Client: What is the starting design, and how does it sit on its target?

The target, a thioredoxin family protein from a Tissierellia bacterium: MTYYYGNDCGVCAASRPRVQALADEYQVPMVLKFIEDNLAEAAQLLIFTVPAIVLRRGDKELHRQVRLIDFHQLELVLAKETA

The starting binder, a 94-residue minibinder: RFGFILVGVANENYVAAFLIKEKGDKLVLKLLFKNDDGEKSETKTLPKDADIKEILEKLKEMLSEVVDDPEEREEVAEKLEEELIKVFEAEEED

Consultant: Every structure and binding outcome here is predicted, and none is measured. The binder lays three strands against the target. On its first strand, F4 and L6 meet a largely hydrophobic patch of target I35, L39, F48, T49 and V50, while A10 touches target Q44. The other strands cover the target's helical residues E36, L39, A40 and Q44, with binder K21 forming a salt bridge to E36.

Client: The first trial is A17V, on the second strand, where alanine rests against target L39. What happens?

Consultant: Predicted binding is weaker, and no reliable pose emerges. Valine's branched side chain may crowd the leucine.

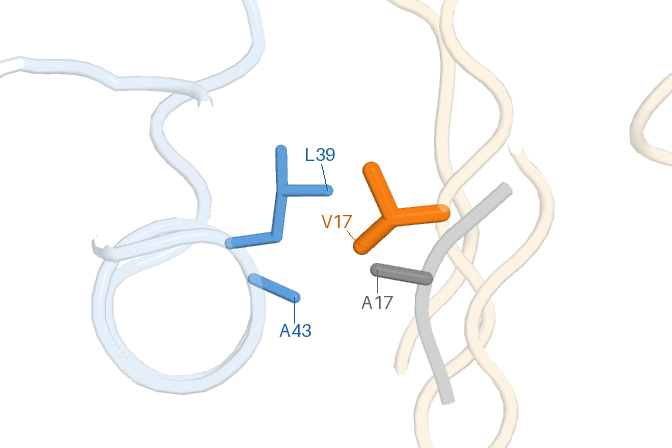
A17V beside target L39 and A43, with the old side chain gray, the new one orange and target residues blue. Dashes in these pictures mark polar contacts in a single prediction; some don't hold up in repeat predictions, and the text doesn't count them.

Client: What about F4Y/A10V/E91L? F4 touches target I35, T49 and V50, A10 meets Q44, and helical E91 has no stable partner.

Consultant: This outperforms the start in silico and becomes the incumbent. Y4 hydrogen-bonds to the backbone of target N7 and D8, and through its own backbone to T49. V10 adds target A43, L91 grazes R67, and binder L6 gains a backbone hydrogen bond with target F48. Tyrosine's hydroxyl plausibly anchors the ring to the loop, though the edits share the credit.

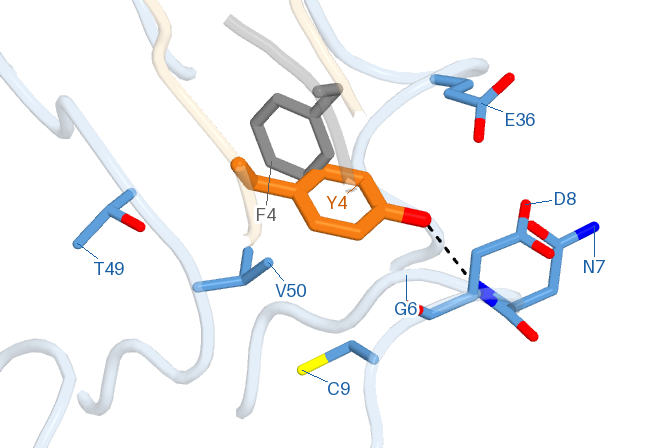
F4Y with target G6, N7, D8, C9, E36, T49 and V50.

Client: And A90I, on the second helix, where alanine makes no lasting target contact?

Consultant: It is predicted to strengthen binding and is carried forward. Isoleucine has no stable partner either, and binder V15 loses target Q44, so the contacts don't explain the gain.

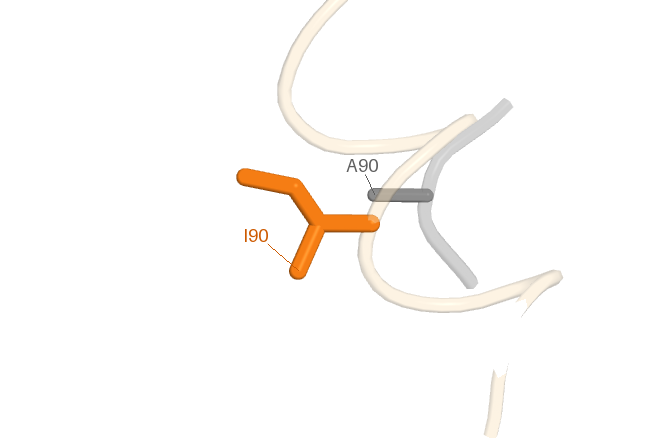
A90I, with no target residue close enough to draw.

Client: Next is K21R/L32W/V87W. K21 now bonds with target N7, D8 and E36, L32 brushes L39 and A40, and V87 brushes F48.

Consultant: Predicted binding is much weaker, without a dependable pose. Two tryptophans may be too bulky at these margins, but no edit is isolated.

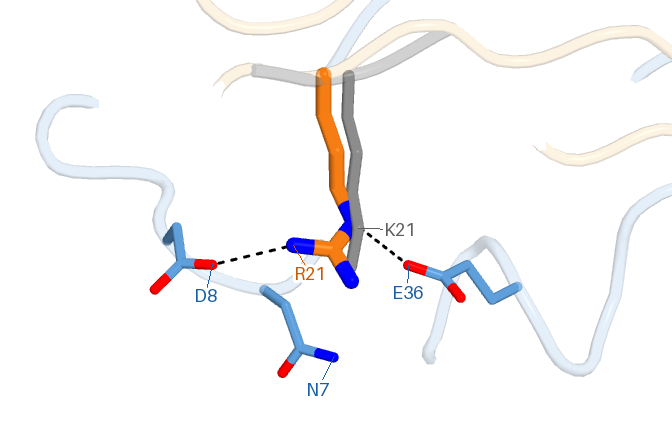
K21R with target N7, D8 and E36.

Client: How does A17V fare on this incumbent, where alanine still meets target L39?

Consultant: It underperforms badly in silico. Valine keeps the L39 contact, but binder Y4 stops packing against target D8. Extra bulk may shift how the sheet sits.

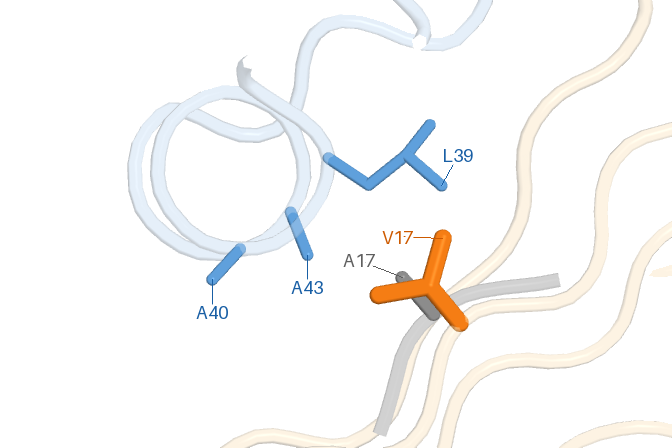
A17V with target L39, A40 and A43.

Client: Consider L6M/K21R/L32M. L6 nestles against target I35, A42 and F48, K21 has salt bridges to D8 and E36, and L32 skims L39 and A40.

Consultant: That is predicted to weaken binding. M6 trades target A42 for I47 and T49, R21 keeps the salt bridges but loses N7, and M32 packs more closely. Binder Y4 loses target D8, so the longer side chains may disturb its seating.

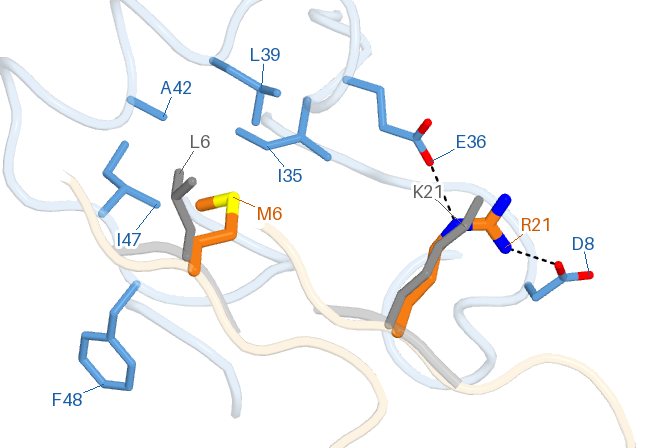
L6M and K21R with target D8, I35, E36, L39, A42, I47 and F48.

Client: What of L6F/V15H/K21H? L6 and K21 have those same partners, and V15 lies against target A40.

Consultant: Predicted binding is far weaker. F6 spreads toward target I47, T49 and V50, while the histidines only graze A40 and D8. Binder Y4 loses its hydrogen bonds to the N7 and D8 backbone, perhaps displaced by the neighboring ring.

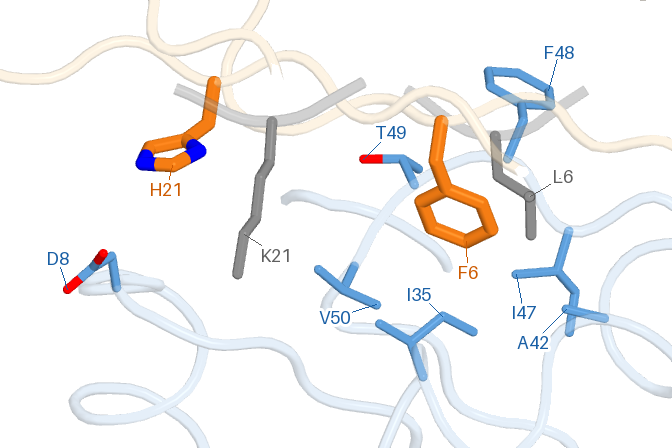
L6F and K21H with target D8, I35, A42, I47, F48, T49 and V50.

Client: And Y4L/L32F/L91M? Y4 bonds to the target's N7 and D8 backbone, L32 skims L39 and A40, and L91 grazes R67.

Consultant: The design falls far below the incumbent in silico and finds no convincing pose. Leucine has neither tyrosine's ring nor its hydroxyl, a likely cost, though the other edits may contribute.

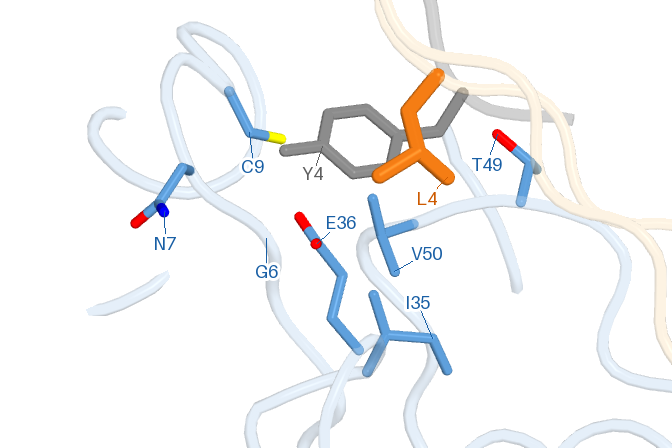
Y4L with target G6, N7, C9, I35, E36, T49 and V50.

Client: R1S/D94N changes both ends of the binder. R1 has no regular partner, and D94 forms a salt bridge with target R67.

Consultant: Predicted binding is stronger, making this the incumbent. S1 stays uninvolved, N94 only brushes R67, and binder V15 regains target Q44. The salt bridge seems dispensable, but the cause of the gain is unclear.

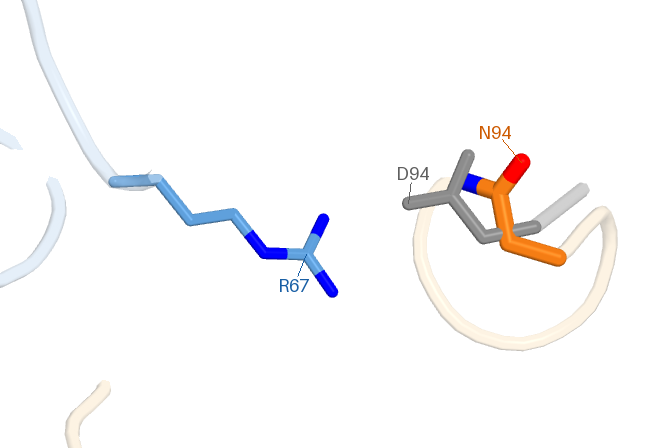
D94N with target R67.

Client: Then G3N/A17V/E74K? A17 rests on target L39, while loop residue G3 and helical E74 have no steady partners.

Consultant: It underperforms in silico. N3 grazes target G10 and V11, K74 stays free, and V17 keeps L39. Binder V15 loses target Q44, which could reflect crowding by valine.

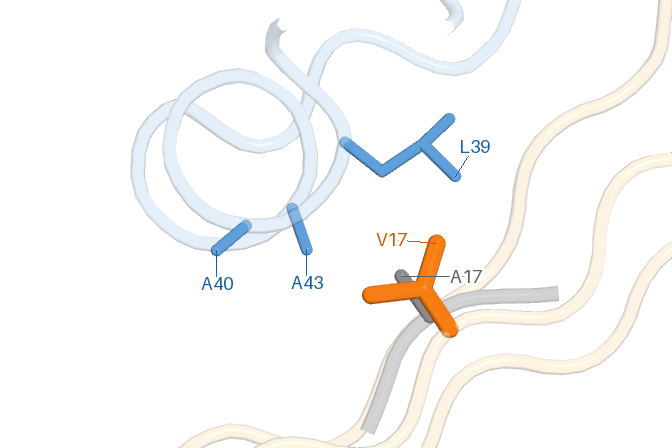
A17V with target L39, A40 and A43.

Client: How about V10T/A17V/K53E? V10 covers target A43 and Q44, A17 meets L39, and K53, on the first helix, has no lasting contact.

Consultant: These edits are predicted to weaken binding sharply. T10 loses target A43, perhaps because a polar group suits that methyl poorly. V17 still meets L39, E53 remains free, and binder V15 again lets go of Q44.

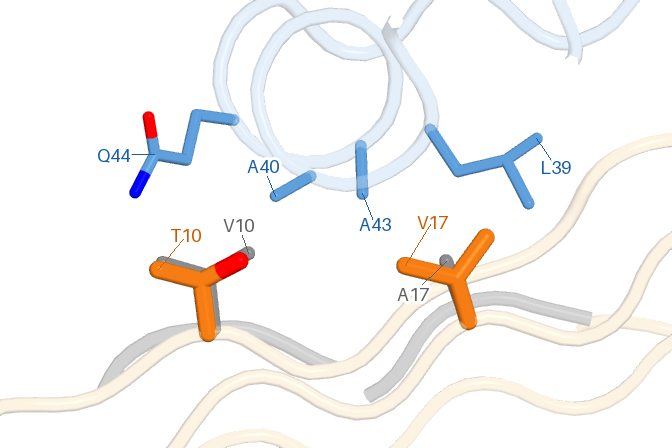
A17V and V10T with target L39, A40, A43 and Q44.

Client: And A17V/E74K, replacing the alanine on target L39 and the unpartnered glutamate?

Consultant: Predicted binding is much weaker. V17 touches L39 and K74 finds no partner. Binder Y4 gains a hydrogen bond to target N7 while V15 loses Q44, suggesting a shifted fit.

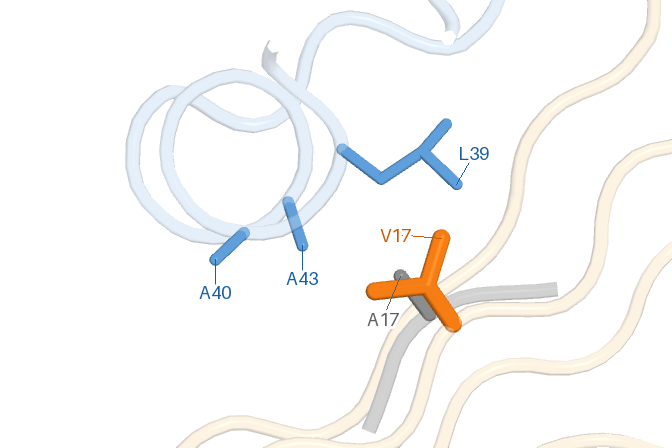
A17V with target L39, A40 and A43.

Client: What does L6F/A16I/A17I do? L6 contacts target I35, A42 and F48, A16 brushes A43, and A17 meets L39.

Consultant: It underperforms severely in silico, with no trustworthy pose. Every edit adds bulk, which may keep the sheet from settling against the helix.

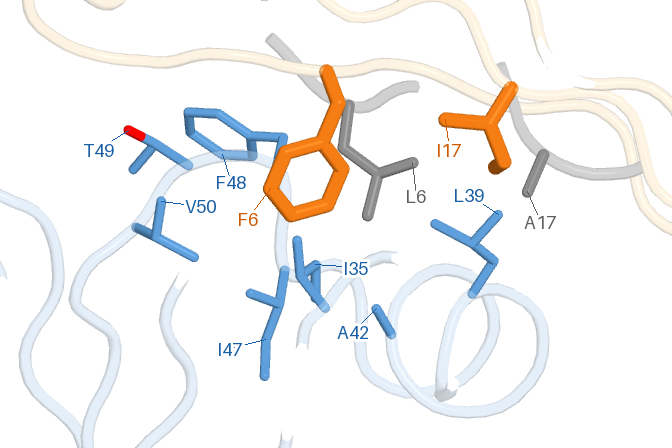
L6F and A17I with target I35, L39, A42, I47, F48, T49 and V50.

Client: What about A17V alone on the present incumbent, again opposite target L39?

Consultant: Predicted binding is far weaker. V17 retains L39, but binder Y4 shifts from target D8 toward N7, and V15 loses Q44. With the edit isolated, the likely explanation is that a larger side chain here unsettles contacts elsewhere.

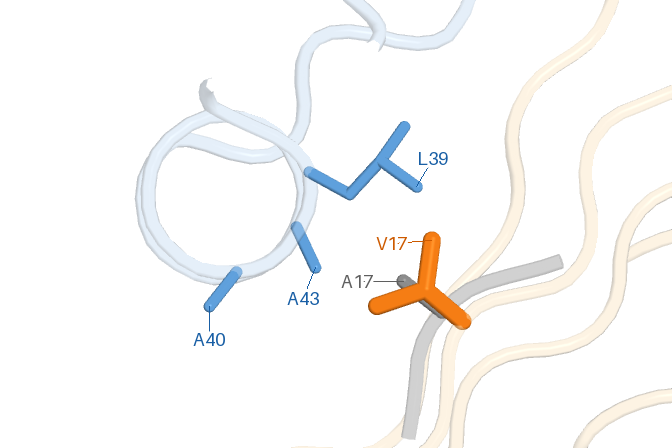
A17V with target L39, A40 and A43.

Client: Take Y4F/K30H. Y4 hydrogen-bonds to the target's N7 and D8 backbone, and third-strand K30 has a salt bridge with E36.

Consultant: The pair is predicted to weaken binding greatly, and the pose is unresolved. Phenylalanine lacks the hydroxyl, and histidine is shorter than lysine and mostly uncharged. Either change could be responsible.

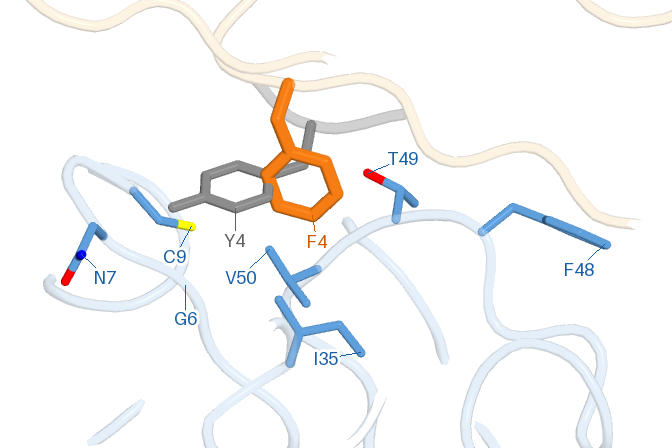
Y4F with target G6, N7, C9, I35, F48, T49 and V50.

Client: And I20V/K21I/K86I? K21 has salt bridges to target D8 and E36, while I20 beside it and helical K86 lack stable contacts.

Consultant: This outperforms the incumbent in silico and replaces it. I21 packs against target E36 without either salt bridge, and V20 and I86 have no steady partners. Isoleucine's preference for strands may help, but the contacts don't establish why.

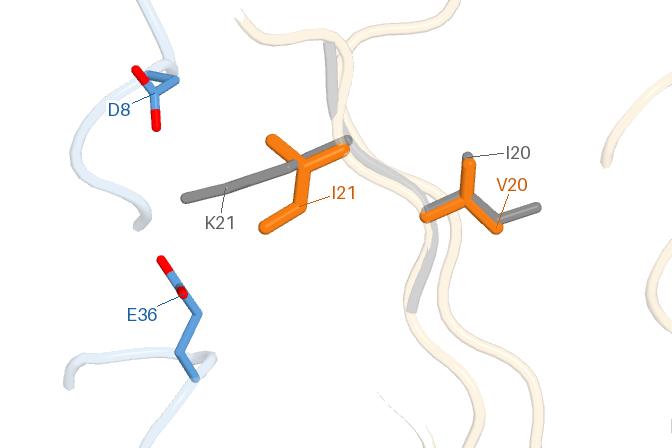
K21I and I20V with target D8 and E36.

Client: Which design is best overall?

Consultant: That one, combining F4Y/A10V/E91L, A90I, R1S/D94N and I20V/K21I/K86I. Its predicted binding is far stronger than the start's, and its interface is modelled with confidence.

Its sequence: SFGYILVGVVNENYVAAFLVIEKGDKLVLKLLFKNDDGEKSETKTLPKDADIKEILEKLKEMLSEVVDDPEEREEVAEKLEEELIIVFEILEEN

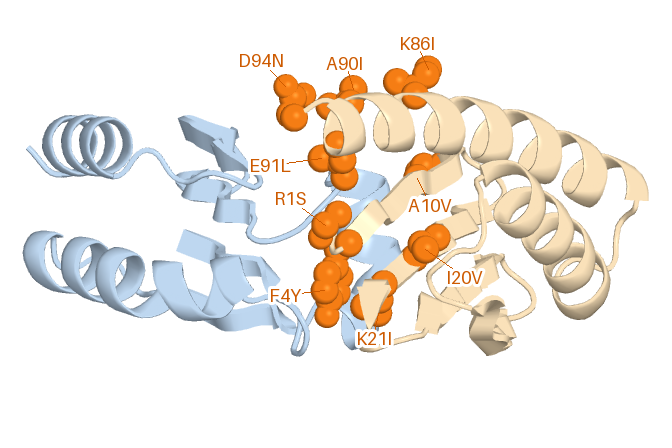
The whole final complex, with the target pale blue, the binder pale orange and side chains that differ from the start as orange spheres.

Client: So what does this target want from a binder?

Consultant: The predictions favor tyrosine at binder position 4, hydrogen-bonding to the target's N7 and D8 backbone, and leucine at 6, against I35, A42 and F48. They favor compact valines at 10 and 15 along target A40, A43 and Q44, and alanine at 17, flanked by leucines 19 and 32, over L39. Binder K30 supplies a salt bridge to target E36, whereas positions 21 and 94 can do without charge. Binder V87 and L91 add nonpolar contact with target F48 and R67.

Avoid enlarging position 17, where the evidence is clearest. Larger side chains at 6 or 32, and replacements for Y4, also accompany weaker predicted binding, though always alongside other edits.